Q: The target is a lysozyme from Pseudomonadota: MGVGHTGSDVRKGQTITREQSQALLSADLARFEGAVNRLGGKMTQGQFDALVSFAFNLGIGALAKSTLLKKHQAGDYAGAAKEFARWNKAGGKVLAGLVKRRAAEAALYQA

The starting antibody Fv is: VH: QITLKESGPTLVKPTQTLTLTCTFSGFSLDDPAIDVSWIRQPPGKALEWLALIYYDDSTQNNPSLKSRLTVTKDTSKNQVVLTMTNMDPVDTATYYCARDDTKIGFDYWGQGTLVTVSS VL: DIQMTQSPSSLSTSVGDRVTITCRASQGIYNDVAWYQQKPGKAPKLLIYEASTLQSGVASRFSGSGSGTDFTFTISSLQPEDVATYFCQQALLYPFTFGQGTKLEIK

Modelled complex:
């Protein structure tokens, strides 16, 4: 089930149909994948997928300007992996869903 | 409640080094989504981004200025410092510091300080 | 560096008119464009980011659209307080770059 899922139907993200959500995600995903290829250079599949997930959630601009990407581009992959966990806030508050998402992304990045 | 303010000399001679201090309040630089940039604007001309400093003290500098720029910070004083070497009359501009929220952009700016470079 | 080219460089129009300013990037920047308003002697004020998202506290008559290389900024109904210079900015790659500005006047 959908992006950012967790506690299923408390999720307002289901206000549009699953099919509509899927179509929008597919179009946007291609755009994010293109941006990550441009920004990330040579990558493992895990690194690519983690960066795409990060950019999809936070925006291409946030990835492009991040110390995460700066460390990745410098080949400091261990340092870049640690950066995911720092991106766990929305509206100034730490959100458990973001903490979980960042941890999954960091694990994928290092896979 | 978020504020930034530039301070430093308003007149420098060619070849001298300019040092400007940005004093800010209402936010901290320990968040990876927030940084501080220096941006200048020559009279009547476009804005030019100069440099930024991240929460971990790493920086990005505009390559067109060829290492003339150094940015440092002192988190205990809520200050970011720009040093620019070998000033020339073409560097006459209003210098701003601005907060960059990486999702939003330059959302808060100092009032700017005009620096004139002349003999 | 990514060049941002604005058009027109100046515009004189009447209160109530629709204003359109365009900005073109020299290479694709997705939606990573911001628009700023600057009044004489003042620092720029952010109006729009990510091409179309209105900054908090900004009047709804301001809007933006576009992606890739071509971006448009619109004031739906010009007000006297909108007299200013407007800039686009790309926010994707260092060095960040700004358009040369569009000076808006009321005739």
């Amino acid at each position: 089930m959908g992006v950012g899922h967790t506690g299923s139907d408390v999720r307002k993200g289901q206000t549009i149909t699953r099919e509509q959500s899927q179509a929008l995600l597919s179009a946007d995903l291609a755009r994010f994948e293109g941006a990550v290829n441009r920004l990330g250079g040579k990558m493992t599949q895990g690194q690519f997928d983690a960066l795409v997930s990060f950019a999809f959630n936070l925006g291409i601009g946030a990835l492009a300007k991040s110390t995460l990407l700066k460390k990745h581009q410098a080949g400091d992959y261990a340092g870049a992996a640690k950066e995911f966990a720092r991106w766990n806030k929305a509206g100034g508050k730490v959100l458990a869903g973001l903490v979980k998402r960042r941890a999954a992304e960091a694990a994928l990045y290092q896979a | 409640q978020i504020t930034l303010k530039e301070s430093g000399p308003t007149l420098v001679k060619p070849t001298q080094t300019l040092t400007l201090t940005c004093t800010f309040s209402g936010f901290s630089l320990d968040d990876p989504a927030i940084d501080v940039s220096w941006i200048r604007q020559p009279p009547g001309k476009a804005l030019e981004w100069l440099a930024l400093i991240y929460y971990d003290d790493s920086t990005q500098n505009n390559p067109s200025l060829k290492s003339r720029l150094t940015v440092t910070k002192d988190t205990s004083k809520n200050q970011v410092v720009l040093t620019m070497t070998n000033m020339d009359p073409v560097d006459t501009a209003t210098y701003y510091c601005a907060r960059d929220d990486t999702k939003i952009g330059f959302d808060y700016w100092g009032q700017g300080t005009l620096v004139t470079v002349s003999s | 560096d990514i060049q941002m080219t604005q058009s027109p460089s100046s515009l004189s129009t009447s209160v109530g008119d629709r204003v359109t300013i365009t900005c073109r990037a020299s290479q694709g920047i997705y939606n990573d464009v911001a628009w700023y308003q600057q009044k004489p002697g003042k620092a720029p004020k952010l109006l729009i980011y990510e091409a179309s998202t209105l900054q908090s506290g900004v009047a709804s008559r301001f809007s933006g659209s576009g992606s890739g290389t071509d971006f448009t900024f619109t004031i739906s109904s010009l007000q006297p307080e909108d007299v200013a210079t407007y800039f686009c900015q790309q926010a994707l790659l260092y060095p960040f770059t700004f358009g040369q500005g569009t000076k808006l006047e009321i005739k």

Every structure and outcome discussed here is computed rather than measured.

The first design is H:P32D (H: and L: mark the antibody chains, each numbered sequentially; target residues have no prefix). It would impair recognition of the target. True?

A: True, predicted recognition is severely impaired. H:P32 in CDR-H1 rests against R86 and W87, and with aspartate no reliable binding pose emerges. A nonpolar ring probably suits this surface better than a charge. The starting design remains the reference.

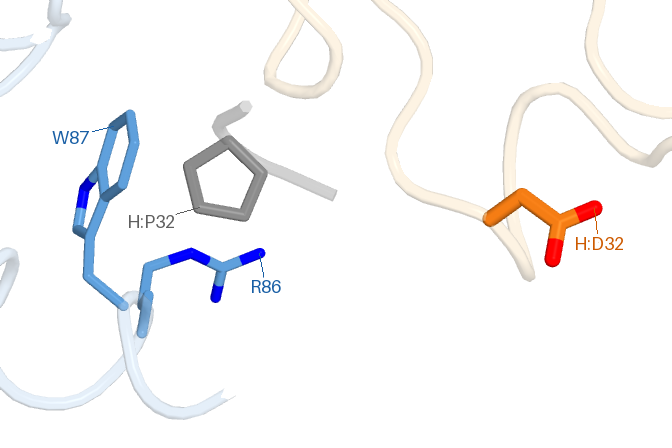
H:P32D is overlaid on the reference pose beside R86 and W87, with the old side chain gray, the new one orange and target residues blue. These views use one predicted model apiece and draw its polar contacts as dashes; the description keeps to bonds found in a majority of the models.

Q: Suppose L:Y94D is present. Is this a poorer binder?

A: Yes, a far poorer one by prediction. L:Y94 in CDR-L3 lies against K65 and hydrogen-bonds to its backbone. The variant cannot be placed confidently, suggesting that a negative charge near this lysine is no substitute for the ring.

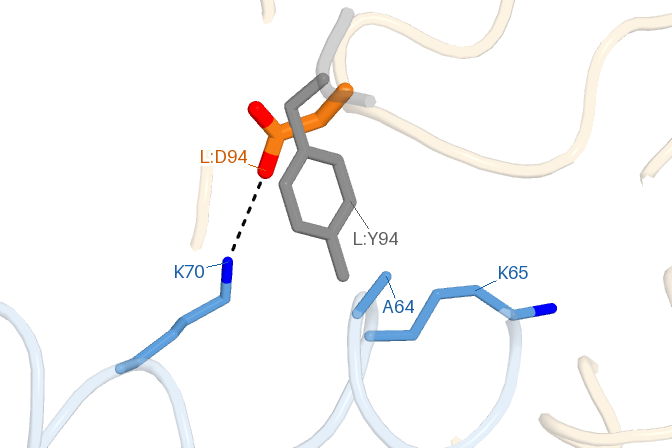
L:Y94D is shown with A64, K65 and K70.

Q: Can you tell me whether H:S58T/L:D32Y damages the interface?

A: Yes, modelled binding suffers. H:S58 in CDR-H2 only grazes T67 and K70, while L:D32 in CDR-L1 hydrogen-bonds to the G61 backbone. Tyrosine may be too bulky there, but the new pose is uncertain and either edit could be responsible.

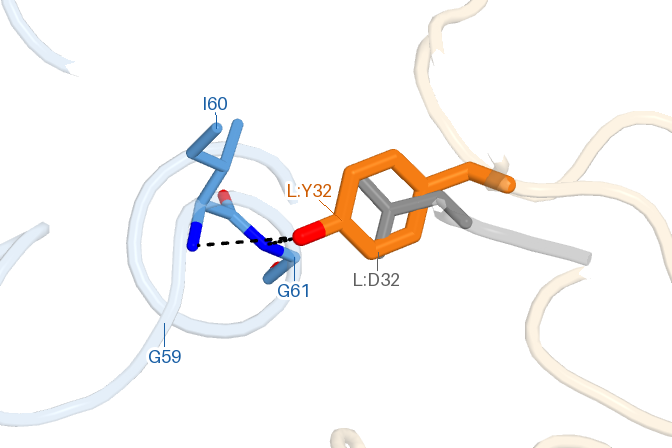
L:D32Y is shown with G59, I60 and G61.

Q: Should L:L93D be considered a gain-of-binding variant?

A: No, it is predicted to lose binding heavily, with no dependable pose. L:L93 in CDR-L3 lightly touches R38 and L39. Despite the arginine's charge, this patch seems to prefer a hydrophobic partner.

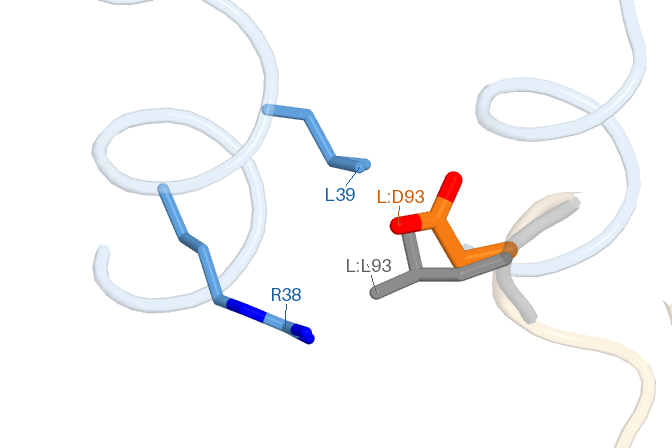
L:L93D is shown with R38 and L39.

Q: Tell me if H:Y55D/L:Y94V compromises binding.

A: Yes, computed binding is badly compromised, and the pose is unresolved. H:Y55 in CDR-H2 packs against T67 and R86 and hydrogen-bonds to E83 and R86, while L:Y94 covers K65. Removing both rings probably strips away much packing, though their shares cannot be separated.

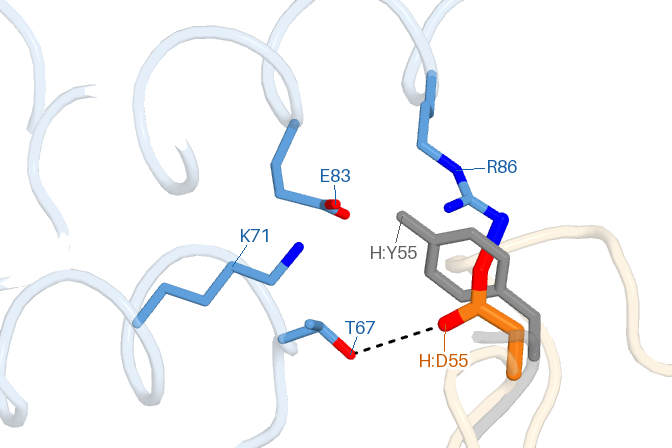
H:Y55D is shown with T67, K71, E83 and R86.

Q: L:L93F would impair recognition. True?

A: Not true; predicted recognition improves. Where leucine only brushes R38 and L39, phenylalanine packs against both. Its broader nonpolar face apparently outweighs the loss of the hydrogen bond from L:Y94 to the K65 backbone. This design becomes the reference.

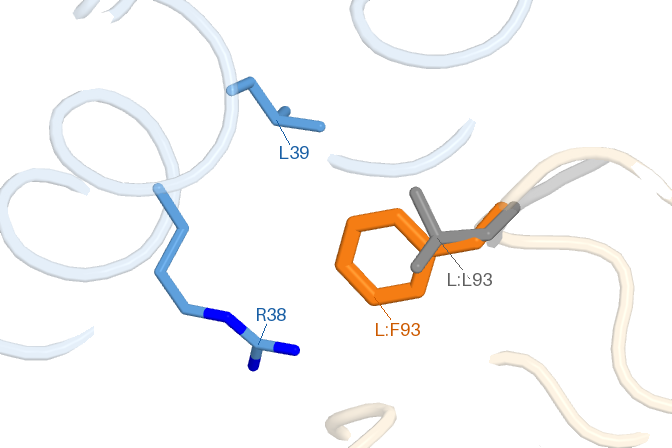
L:L93F is shown with R38 and L39.

Q: Suppose H:S58E/L:L92W is added. Does the binder become poorer?

A: Yes, it is expected to be much poorer. H:S58 skims T67 and K70, and L:L92 in CDR-L3 skims I60 and A64. Tryptophan may overfill that space, but without a trustworthy pose the glutamate cannot be ruled out.

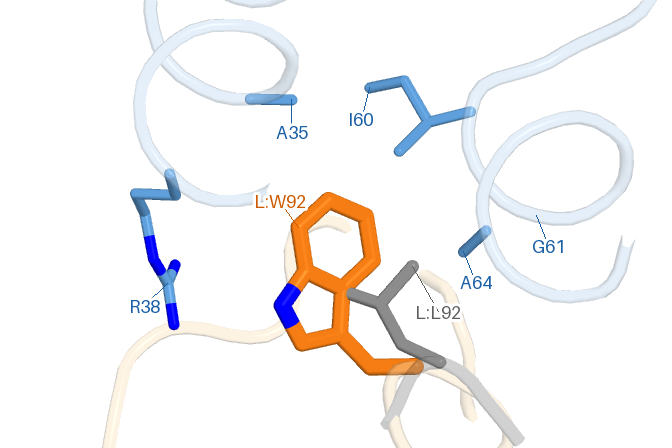
L:L92W is overlaid on the reference pose near A35, R38, I60 and A64.

Q: Can you say whether H:P32E damages the interface?

A: Yes, predicted binding suffers. Glutamate meets R86 and W87 just as proline does, so the contacts do not explain the drop. Since aspartate also fares poorly, proline's rigidity or lack of charge may matter.

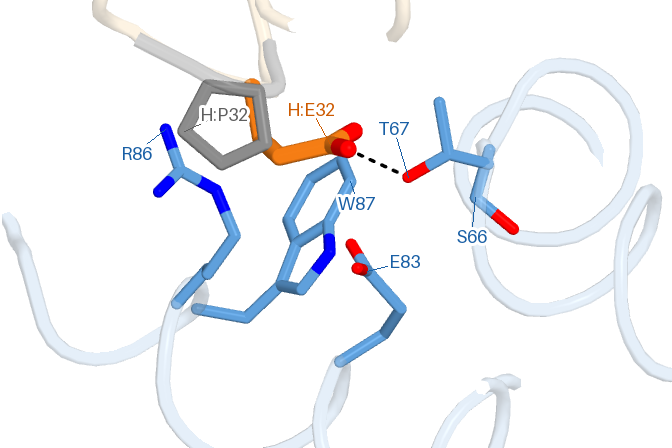
H:P32E is shown with E83, R86 and W87.

Q: Does H:P32W/H:T59Q count as a gain-of-binding variant?

A: No, it loses binding in the model and has no clear pose. In the reference, H:P32 sits against R86 and W87, and the backbone of H:T59 in CDR-H2 hydrogen-bonds to K70. The result fits a preference for proline, although H:T59Q may contribute.

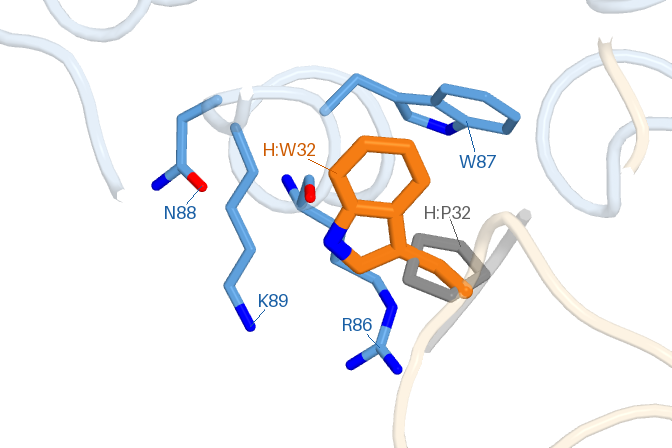
H:P32W is shown with R86, W87, N88 and K89.

Q: Tell me if H:K103I compromises binding.

A: Yes, predicted binding is compromised. H:K103 in CDR-H3 only just reaches L58. Isoleucine adds glancing contacts with A62 and K65, and L:Y94 regains its hydrogen bond to the K65 backbone. These gains leave the decline unexplained.

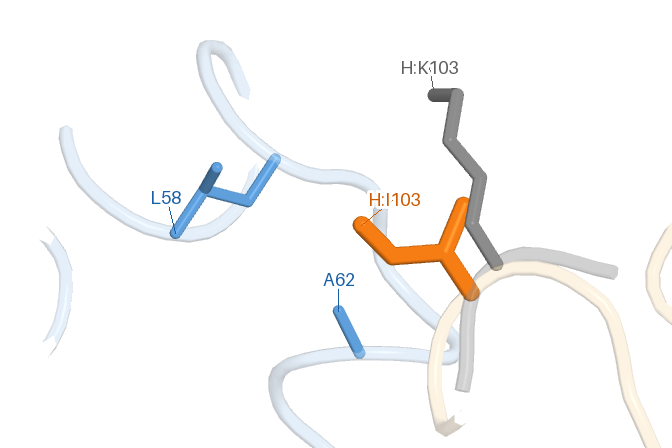
H:K103I is shown with L58 and A62.

Q: H:D56Y/H:T102I would impair recognition. True?

A: True, modelled recognition falls sharply, leaving no reliable pose. H:D56 in CDR-H2 forms a salt bridge with K71, despite lying near the like-charged E83. H:T102 in CDR-H3 packs against K65 and hydrogen-bonds to it through its own backbone. Losing the salt bridge is a plausible cause, but the edits are not separated.

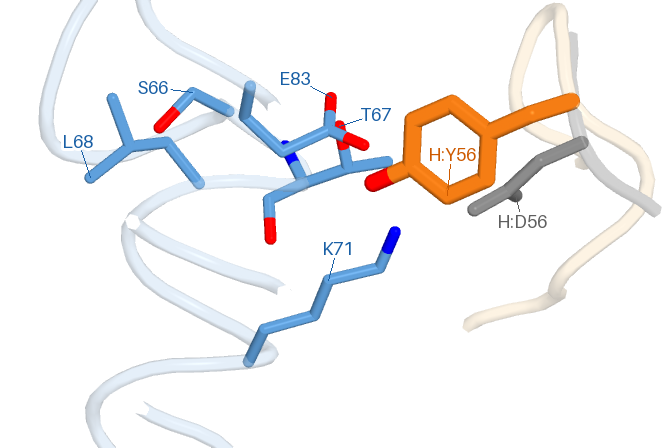
H:D56Y is overlaid on the reference pose near T67, K71 and E83.

Q: Suppose L:Y94F is present. Is the binder poorer?

A: No, it is predicted to be better. The reference's tyrosine makes only faint contact with A64 and K65. Phenylalanine settles against K65, and H:Y54 in CDR-H2 now does too. Together with the aspartate result, this suggests that the ring matters and the hydroxyl is dispensable. L:Y94F joins the reference.

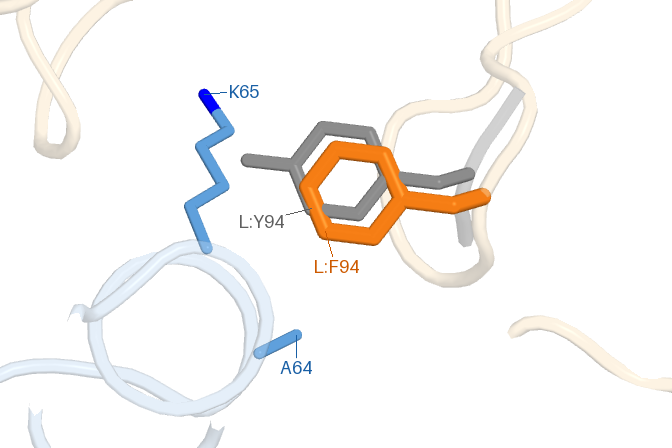
L:Y94F is shown with A64 and K65.

Q: Can you tell me whether H:D35H/L:N31T damages the interface?

A: No, it is expected to benefit binding. Neither original residue touches the target steadily. H:H35 in CDR-H1 now hydrogen-bonds to the K65 backbone, while H:Y54 gives up its own bond and packing there. L:T31 in CDR-L1 grazes R31, and L:Y30 trades packing against I60 for a hydrogen bond to the G34 backbone. Histidine's ability to donate a hydrogen bond may help, but neither edit can take sole credit. Both are carried forward.

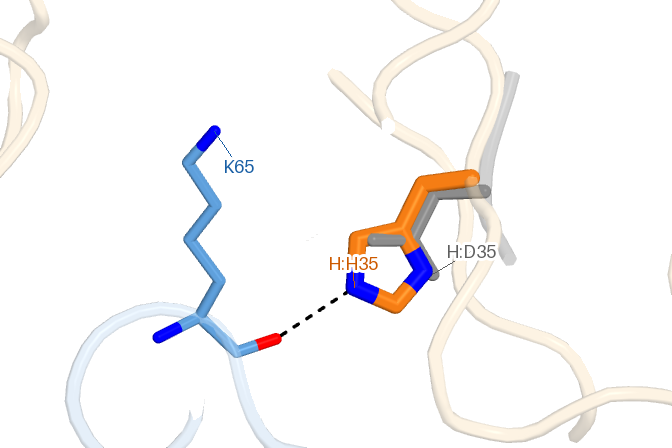
H:D35H is shown with K65.

Q: Should H:T102D be considered a gain-of-binding variant?

A: No, it is predicted to lose binding. Aspartate keeps threonine's contacts with A62 and K65 and adds W87. H:Y54 and H:D101 gain hydrogen bonds with K65, and L:Y30 returns to I60. However, the hydrogen bonds from H:H35 to K65, L:Q27 to R38 and L:Y30 to G34 disappear. A charge here may shift the interface into a less favorable arrangement.

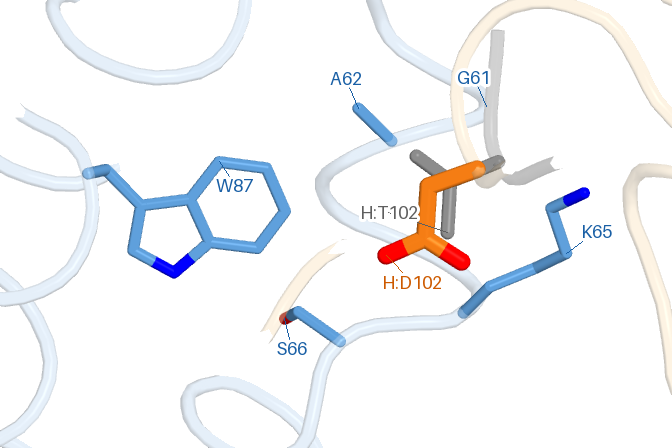
H:T102D is shown with A62, K65 and W87.

Q: Tell me if H:Q60D compromises binding.

A: No, computed binding stays about the same. H:Q60 in CDR-H2 leans on K70, and aspartate turns that contact into a salt bridge. The H:T59 backbone also gains a hydrogen bond to K70, and L:L92 packs against I60, but H:D56 loses its salt bridge with K71. The changes may cancel out, and the reference is unchanged.

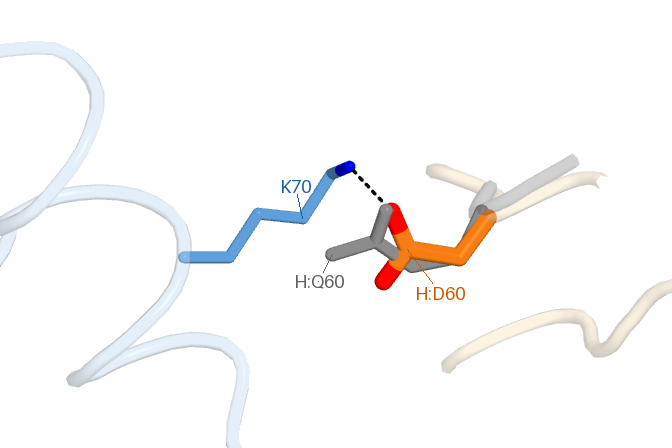
H:Q60D is shown with K70.

Q: H:D56I/H:D100L would impair recognition. True?

A: True, predicted recognition is greatly impaired, with no convincing pose. H:D56 forms a salt bridge with K71, and H:D100 in CDR-H3 forms one with K65 while packing against it. Hydrophobic side chains cannot pair with these charges, so at least one bridge is probably important.

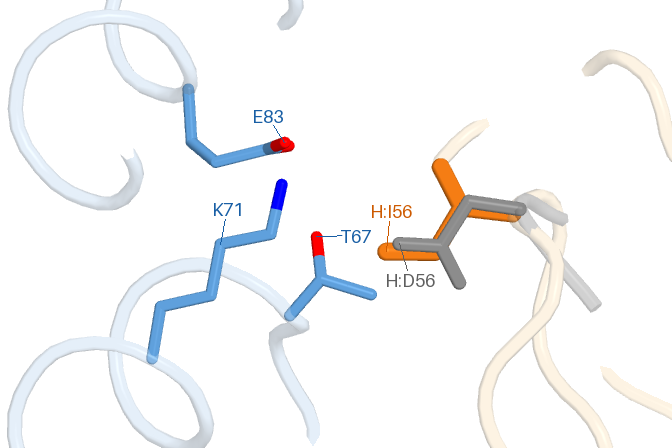
H:D56I is overlaid on the reference pose near T67, K71 and E83.

Q: Suppose H:T102A/L:D32L is present. Does this make a poorer binder?

A: No, a better one by prediction. H:T102 packs against A62 and K65; alanine keeps the K65 contact and forms a backbone-to-backbone hydrogen bond with A62. L:D32 hardly touches G61, whereas leucine packs against I60. L:Y30 gains packing and a hydrogen bond with R38, while H:Q60 loses its packing against K70. Alanine may let the loop approach more closely, and leucine may better match the nonpolar I60, though neither effect is isolated. Both edits enter the reference.

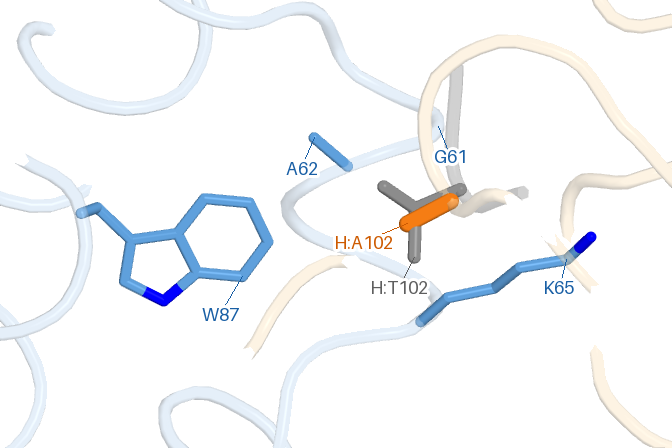
H:T102A is shown with G61, A62, K65 and W87.

Q: Which design is best overall?

A: The one carrying H:D35H/H:T102A/L:N31T/L:D32L/L:L93F/L:Y94F. It is predicted to bind far better than the start, with a confidently modelled interface: VH: QITLKESGPTLVKPTQTLTLTCTFSGFSLDDPAIHVSWIRQPPGKALEWLALIYYDDSTQNNPSLKSRLTVTKDTSKNQVVLTMTNMDPVDTATYYCARDDAKIGFDYWGQGTLVTVSS VL: DIQMTQSPSSLSTSVGDRVTITCRASQGIYTLVAWYQQKPGKAPKLLIYEASTLQSGVASRFSGSGSGTDFTFTISSLQPEDVATYFCQQALFFPFTFGQGTKLEIK

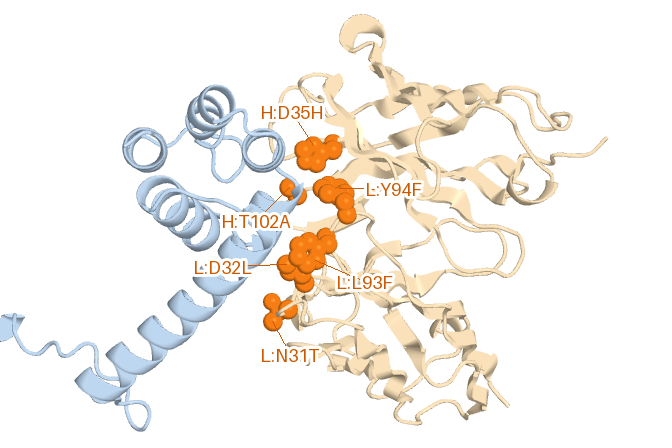
The final complex shows the target in pale blue and the binder in pale orange, with side chains that differ from the start as orange spheres.

Q: What does this target want from a binder?

A: The predictions favor surrounding K65 with an acid at H:100, a hydrogen-bonding histidine at H:35, a small neutral residue at H:102 and an aromatic ring at L:96. They also prefer phenylalanine at L:94, although it is not a main contact in the final complex.

Along the light chain, they favor hydrophobic packing, with L:F93 against R38 and L39, L:L92 against L39 and L:L32 against I60, while L:Y30 spans R31, A35 and R38. On the heavy chain, they favor keeping H:P32 against R86 and W87, tyrosines at H:54 and H:55 over T67, K70, E83 and R86, and H:D56 paired with K71.

They argue against acids at H:32, H:102, L:93 and L:94, even though each lies beside a positively charged target residue, and against isoleucine at H:103. Bulky aromatics at L:32 or L:92 and removal of the salt-bridging aspartates also look unfavorable, though that evidence comes only from paired edits.